Student: The target is methylated-DNA--protein-cysteine methyltransferase from Lamiinae: MLKCAISKLTHEEYKKLRNFQVTYGVADSKFGKCCMALHGPQICFASFVNDAPSESVALQELKAQFPKASFTEDNTLIQAKAEVIFDDSLSREVEVLLKGTSFQIKVWEELVNLPRGSTCSYEDVAKALGNSKAVRAVANSVAKNKVAYLVPCHRVIKKGGGLGKYRSGPERKLRILKDEKALPFAKP

The starting minibinder is: MEKMAKKFFELVRKYGKDIEIDEKDYELYKEDGIYTFKYKGYKLIYLPDLKYAVFFDKDDNQLEEIYE

Predicted complex (target, then binder):
Amino acid sequence: MLKCAISKLTHEEYKKLRNFQVTYGVADSKFGKCCMALHGPQICFASFVNDAPSESVALQELKAQFPKASFTEDNTLIQAKAEVIFDDSLSREVEVLLKGTSFQIKVWEELVNLPRGSTCSYEDVAKALGNSKAVRAVANSVAKNKVAYLVPCHRVIKKGGGLGKYRSGPERKLRILKDEKALPFAKP
Amino acid sequence: MEKMAKKFFELVRKYGKDIEIDEKDYELYKEDGIYTFKYKGYKLIYLPDLKYAVFFDKDDNQLEEIYE
């Protein structure tokens, strides 16, 4: 079982911080290479990298997410962290730092509650947040997820069963869903 | 696999009406038991273990599902 302990940081709160330290690297996983970043013990960024985004694009996005932060590369530390995260034989809890708007954070927290092996629609997420008319805003927030896999946006699909978009492409989304035994899609 | 390649080009013809097709010129790659066919922006992702495939345009819009 993988459990996430969530810490939250609004953009406004981040701007007040000084000397924010980020350690990052690229790790191998069963779903391909992943660029990950830590603030202390907290995973604050994760993006699968291959053709899109490339490693260099992912690093640019990390630096844009944490402007004025100090960045240190440590692939050994990141690989060790990834091995725990992607090993389903382990019972483990990881710390995750979510940085975004208040609405984005609420969306991402709702996604963290989606069980492995299940899918839901963007409409289901909007409904769970108490605003069934906010589907487009939910979809935008899901697309802006910066902590891939741990915030499981791959479990969000279109109403009626369509796969939907995924930053790392439909191949990666299908690989993850297959591994989670969430295919064929459960229809809402 | 030859059957799924034929299905792939059937769908390329259906959605790419004005595309001149050379069935020798597609890319096929395999990762983790999943096969991906690519041709002129179209993509078919085939999961043989599940008897399931999904067909996409170049923008990753899902166009069709295929069940064996």

Every structure and outcome here is a computed prediction, not a laboratory measurement.

The binder's Y52, on strand 4, has no steady target contact. Does Y to R at position 52 weaken predicted binding?

Tutor: No, it greatly strengthens it in the prediction, and we keep R52. It only grazes the target's F185 and A186, but elsewhere the binder's D32 gains a backbone hydrogen bond to K178, and its K38 a salt bridge to E171. The benefit may be indirect.

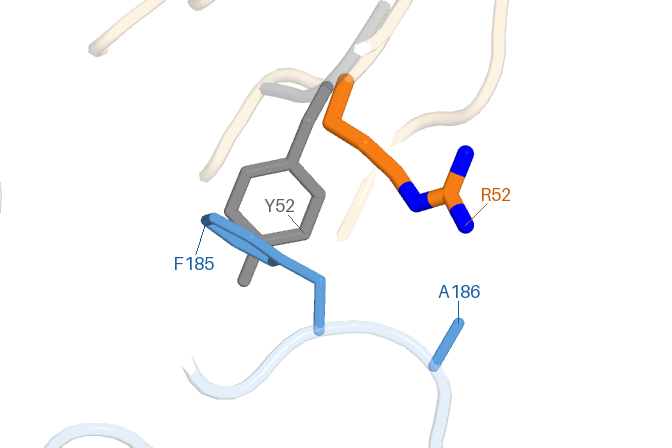
Y to R at position 52 beside F185 and A186, with the old side chain gray, the new one orange and target residues blue. Each close-up shows one of several predicted models, with close polar atoms joined by dashes; the text follows the consensus of the predictions, so the two can differ.

Student: The binder's loop residue D60 rests against the target's P170. In which direction does D to G at position 60 push predicted binding?

Tutor: Sharply downward, and the binder can no longer be placed reliably. Glycine removes the side chain and may loosen the loop.

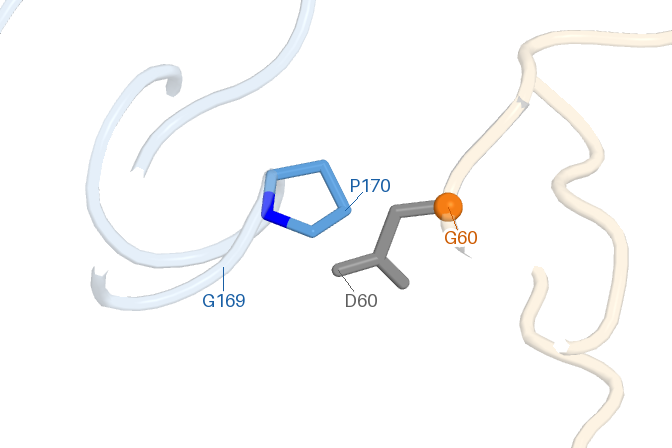
D to G at position 60, overlaid on the earlier pose, near the target's G169 and P170.

Student: The binder's K43 forms a salt bridge with E171, and its Q62 hydrogen-bonds to the backbone of L163. Do K to R at position 43 and Q to F at position 62 give better predicted affinity than the best design so far?

Tutor: No, far poorer predicted affinity, with no dependable placement. Phenylalanine's side chain cannot make that hydrogen bond, though either change could be responsible.

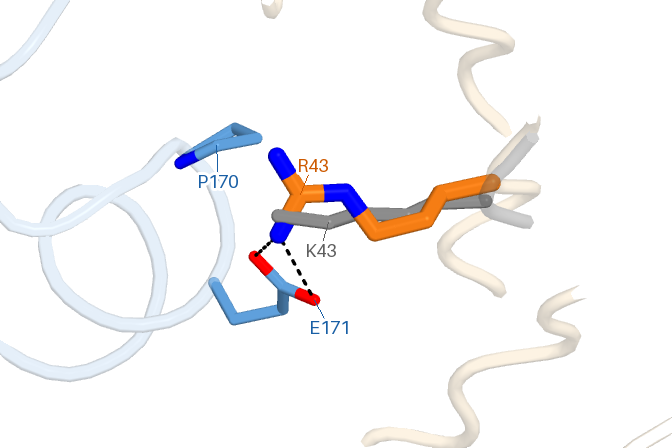
K to R at position 43, near the target's P170 and E171.

Student: L47, on binder strand 3, touches the target's L183 and F185. Explain whether L to A at position 47 gains or loses predicted affinity.

Tutor: It is predicted to lose a great deal, and the binding arrangement becomes uncertain. Alanine is probably too short to reach this hydrophobic pair.

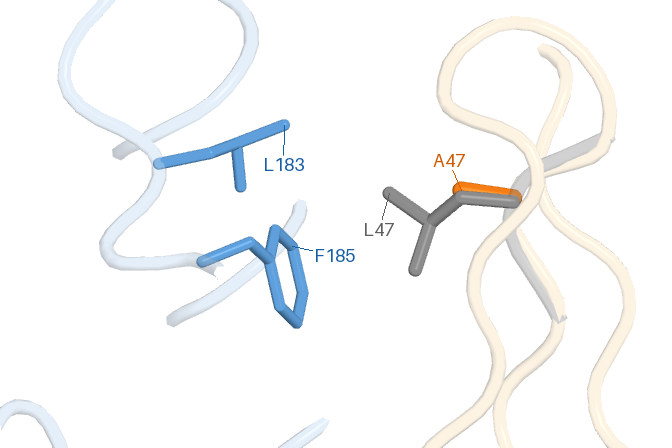
L to A at position 47, overlaid on the earlier pose, near the target's L183 and F185.

Student: The binder's F56 lies against L163 and P170. Does F to H at position 56 weaken predicted binding?

Tutor: Yes, the prediction is weaker. Histidine keeps the P170 contact but loses L163. A smaller, more polar ring probably suits this nonpolar patch less well.

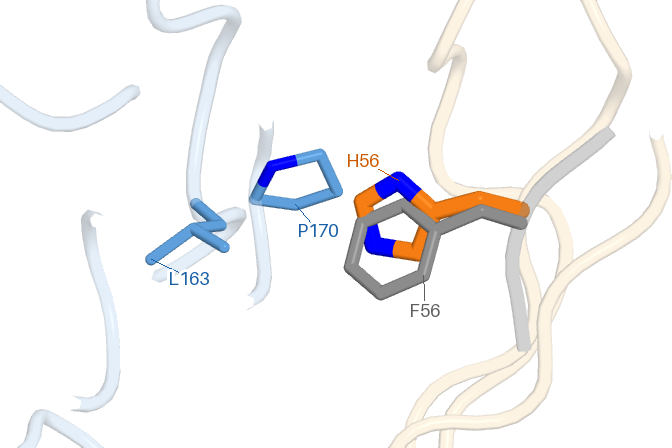
F to H at position 56, with the target's L163 and P170.

Student: The binder's I34 touches L174, R175 and K178, and its I45 touches P170, E171 and L174. Which way do I to K at position 34 and I to M at position 45 push predicted binding?

Tutor: Steeply downward, with no reliable fit. Lysine would bring positive charge beside the target's R175 and K178, and methionine is more flexible than isoleucine, but their effects cannot be separated.

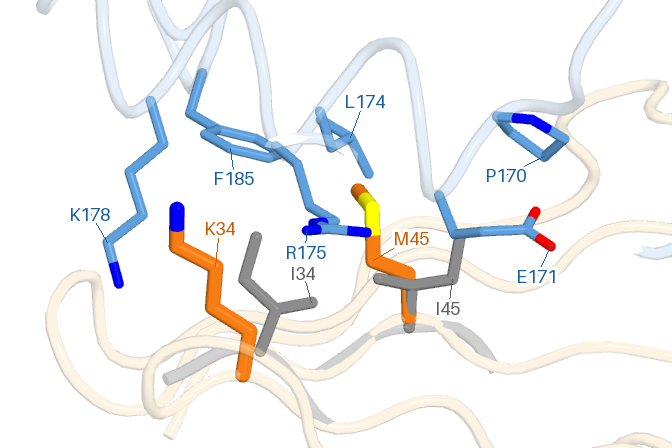
I to K at position 34 and I to M at position 45, overlaid on the earlier pose, near the target's P170, E171, L174, R175 and K178.

Student: In the binder's loops, L50 meets F185, D60 meets P170, and Q62 bonds to the L163 backbone. Do L to F at position 50, D to N at position 60 and Q to K at position 62 improve predicted affinity?

Tutor: No, predicted affinity is much poorer, and the binder's position is unclear. Three contacts are altered at once, so no single change can be blamed.

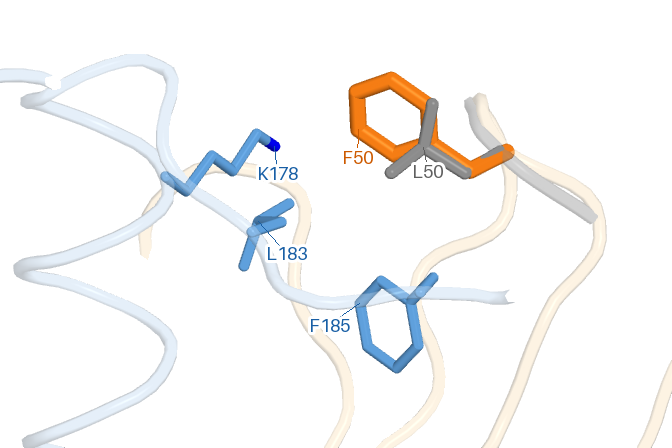
L to F at position 50, overlaid on the earlier pose, near the target's K178, L183 and F185.

Student: I45, on binder strand 3, sits against P170, E171 and L174. Does I to D at position 45 gain or lose predicted affinity?

Tutor: The predicted loss is large, and no trustworthy arrangement emerges. Aspartate would put a negative charge against nonpolar P170 and L174 and beside acidic E171, which is probably costly.

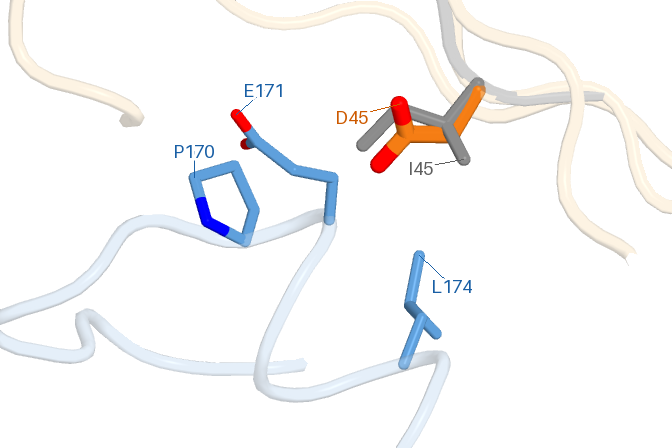
I to D at position 45, overlaid on the earlier pose, near the target's P170, E171 and L174.

Student: The binder's E31 touches R175 and forms a salt bridge with it, while its V54 touches F185. Do E to I at position 31 and V to Y at position 54 weaken predicted binding?

Tutor: No, they strengthen it in the prediction, and both carry forward. I31 still leans on R175, and Y54 reaches the target's L174. The binder's K38 and K43 also lose their salt bridges to E171, so added nonpolar contact may outweigh lost charge pairs.

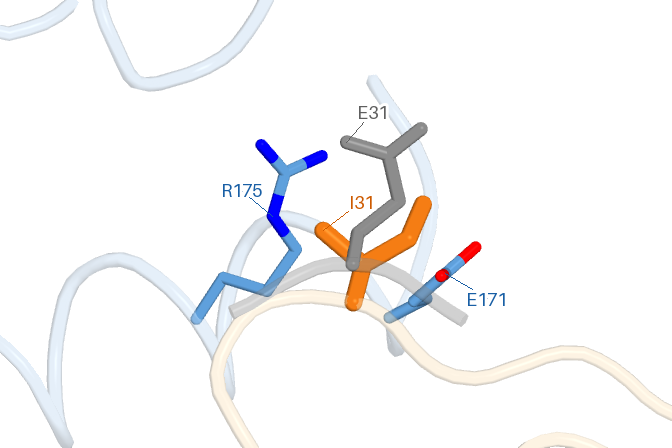
E to I at position 31, with the target's E171 and R175.

Student: The binder's D60 still touches P170. In which direction does D to L at position 60 push predicted binding?

Tutor: Downward. Leucine keeps that contact, and the binder's K43 regains its salt bridge to E171, so the contacts don't explain the drop. Aspartate may help shape the loop, which would also fit the glycine result.

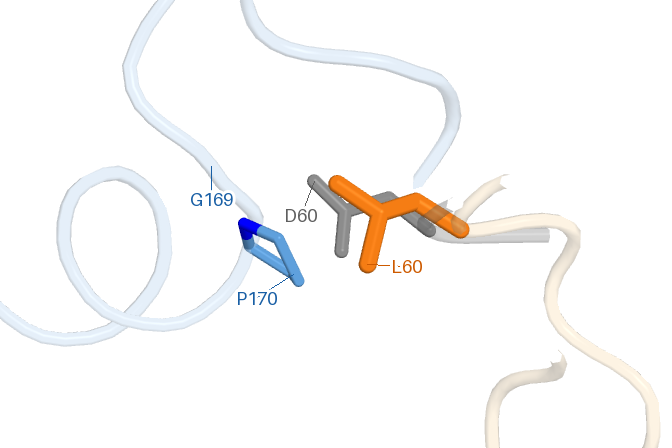
D to L at position 60, with the target's G169 and P170.

Student: The binder's K43 now only brushes P170, while its F56 contacts L163 and P170. Do K to R at position 43 and F to Y at position 56 give better predicted affinity?

Tutor: No, far poorer predicted affinity. R43 forms a salt bridge with E171, and Y56 hydrogen-bonds to the G164 backbone, but Y56 leaves L163 and the binder's D59 loses its backbone bond to K165. The new polar contacts may come at the expense of fit.

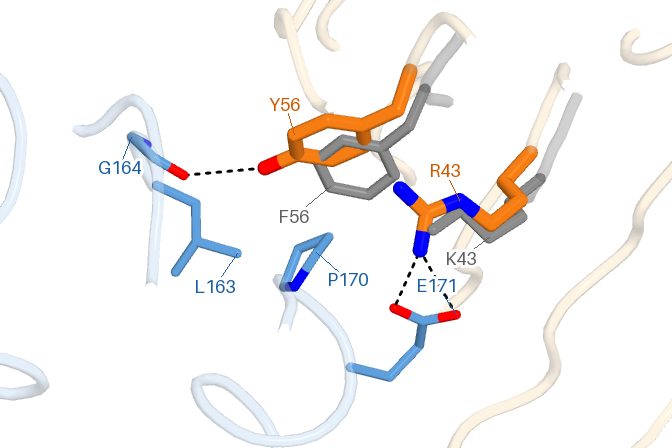
F to Y at position 56 and K to R at position 43, with the target's L163, G164, P170 and E171.

Student: The binder's I31 touches R175, and its F56 touches L163 and P170. Explain whether I to L at position 31 with F to L at position 56 gains or loses predicted affinity.

Tutor: This mutant is predicted to lose affinity. L31 keeps R175, but L56 reaches only P170. As with histidine and tyrosine, the missing L163 contact makes position 56 a suspect, though the change at 31 may contribute.

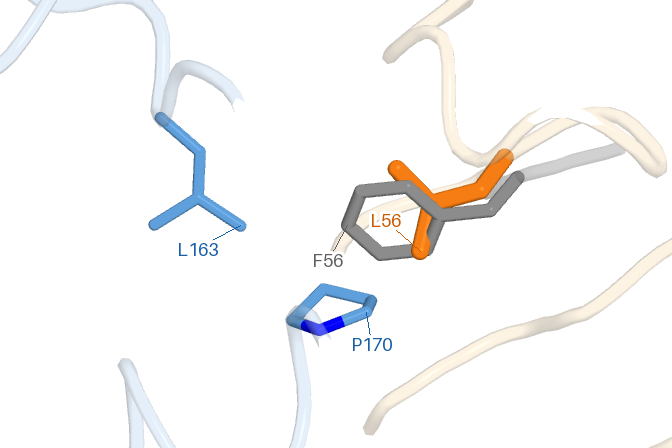
F to L at position 56, with the target's L163 and P170.

Student: In one binder loop, D49 forms a salt bridge with K178 and L50 touches L183. Do D to E at position 49 and L to Y at position 50 weaken predicted binding?

Tutor: No, predicted binding strengthens, and we keep both. The longer E49 pairs with both K178 and K187, while Y50 spreads across K178, L183, F185, A186 and K187. Wider coverage of the target's tail probably helps, even though the binder's F56 slips off L163.

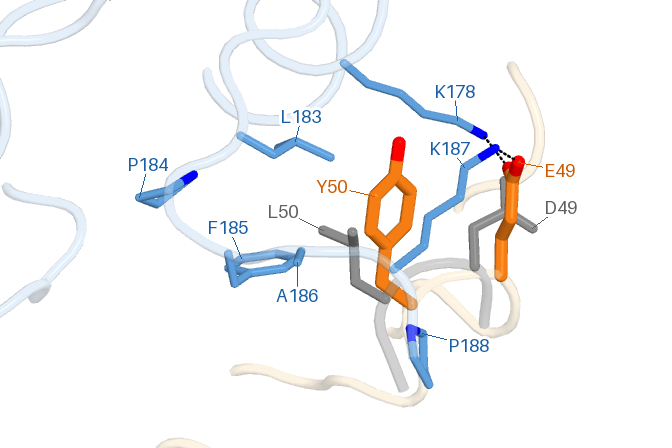
L to Y at position 50 and D to E at position 49, with the target's K178 and L183 through P188.

Student: The binder's I34 touches L174, R175 and K178, its Y54 touches L174 and F185, and its K58 has no steady contact. Which way do I to L at position 34, Y to V at position 54 and K to P at position 58 push predicted binding?

Tutor: Upward, and all three stay. L34 keeps the same partners, V54 retains only F185, and P58 makes no steady contact. Elsewhere the binder's Y29 gains a hydrogen bond to E171, and its F56 recovers L163. The binder may sit better overall, but no one change can be credited.

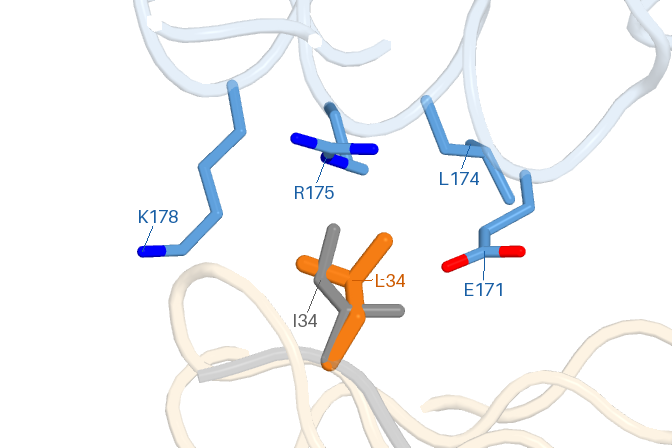
I to L at position 34, with the target's E171, L174, R175 and K178.

Student: The binder's I45 contacts P170, E171 and L174, and its Y50 contacts L183, F185 and K187. Do I to T at position 45 and Y to L at position 50 give better predicted affinity than the best design so far?

Tutor: No, much poorer predicted affinity, without a credible placement. Threonine is smaller and more polar than isoleucine, and leucine would likely cover less of the tail. Either could matter.

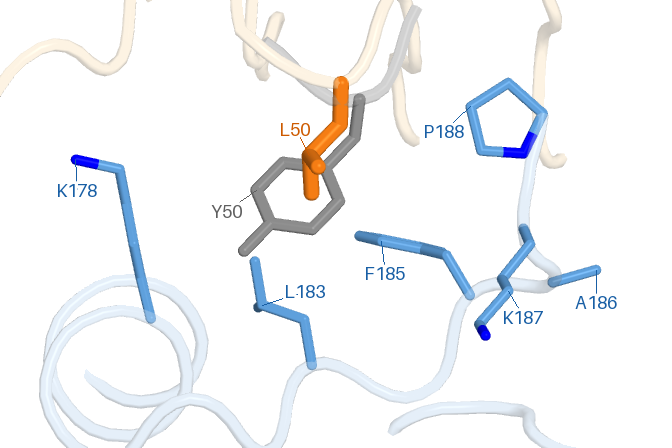
Y to L at position 50, with the target's K178, L183 and F185 through P188.

Student: Which design is best overall, and what does this target want?

Tutor: The best has a confidently modelled interface and far stronger predicted binding than the start: MEKMAKKFFELVRKYGKDIEIDEKDYELYKIDGLYTFKYKGYKLIYLPEYKRAVFFDPDDNQLEEIYE

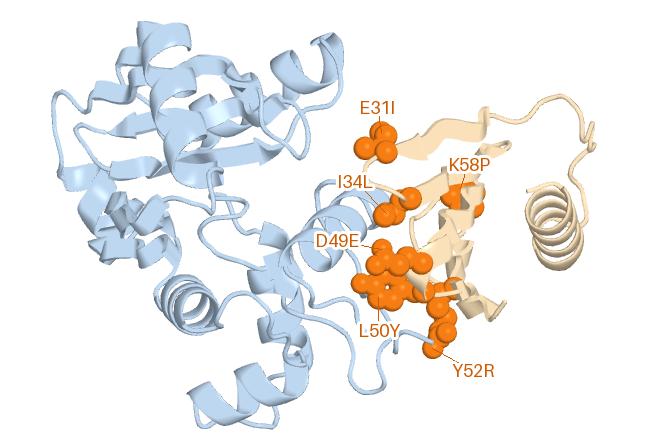
The final complex, with the target pale blue, the binder pale orange and side chains that differ from the start as orange spheres.

The predictions favor a hydrophobic strand face: the binder's I45 against P170 and L174, F56 against L163 and P170, L47 against L183 and F185, and isoleucine or leucine at 31 and 34 along the target's helix. They favor R52 beside F185, and E49 with Y50 on the target's tail.

Around the edge, the favored design has acidic D32 and E49 facing the target's R175, K178 and K187, with Y29 and Q62 hydrogen-bonding to E171 and the L163 backbone, and D60 against P170.

The predictions argue against charge at binder position 45, a short side chain at 47, and replacing F56 or D60. Extra salt bridges to the target's E171 are no guarantee of better predicted binding.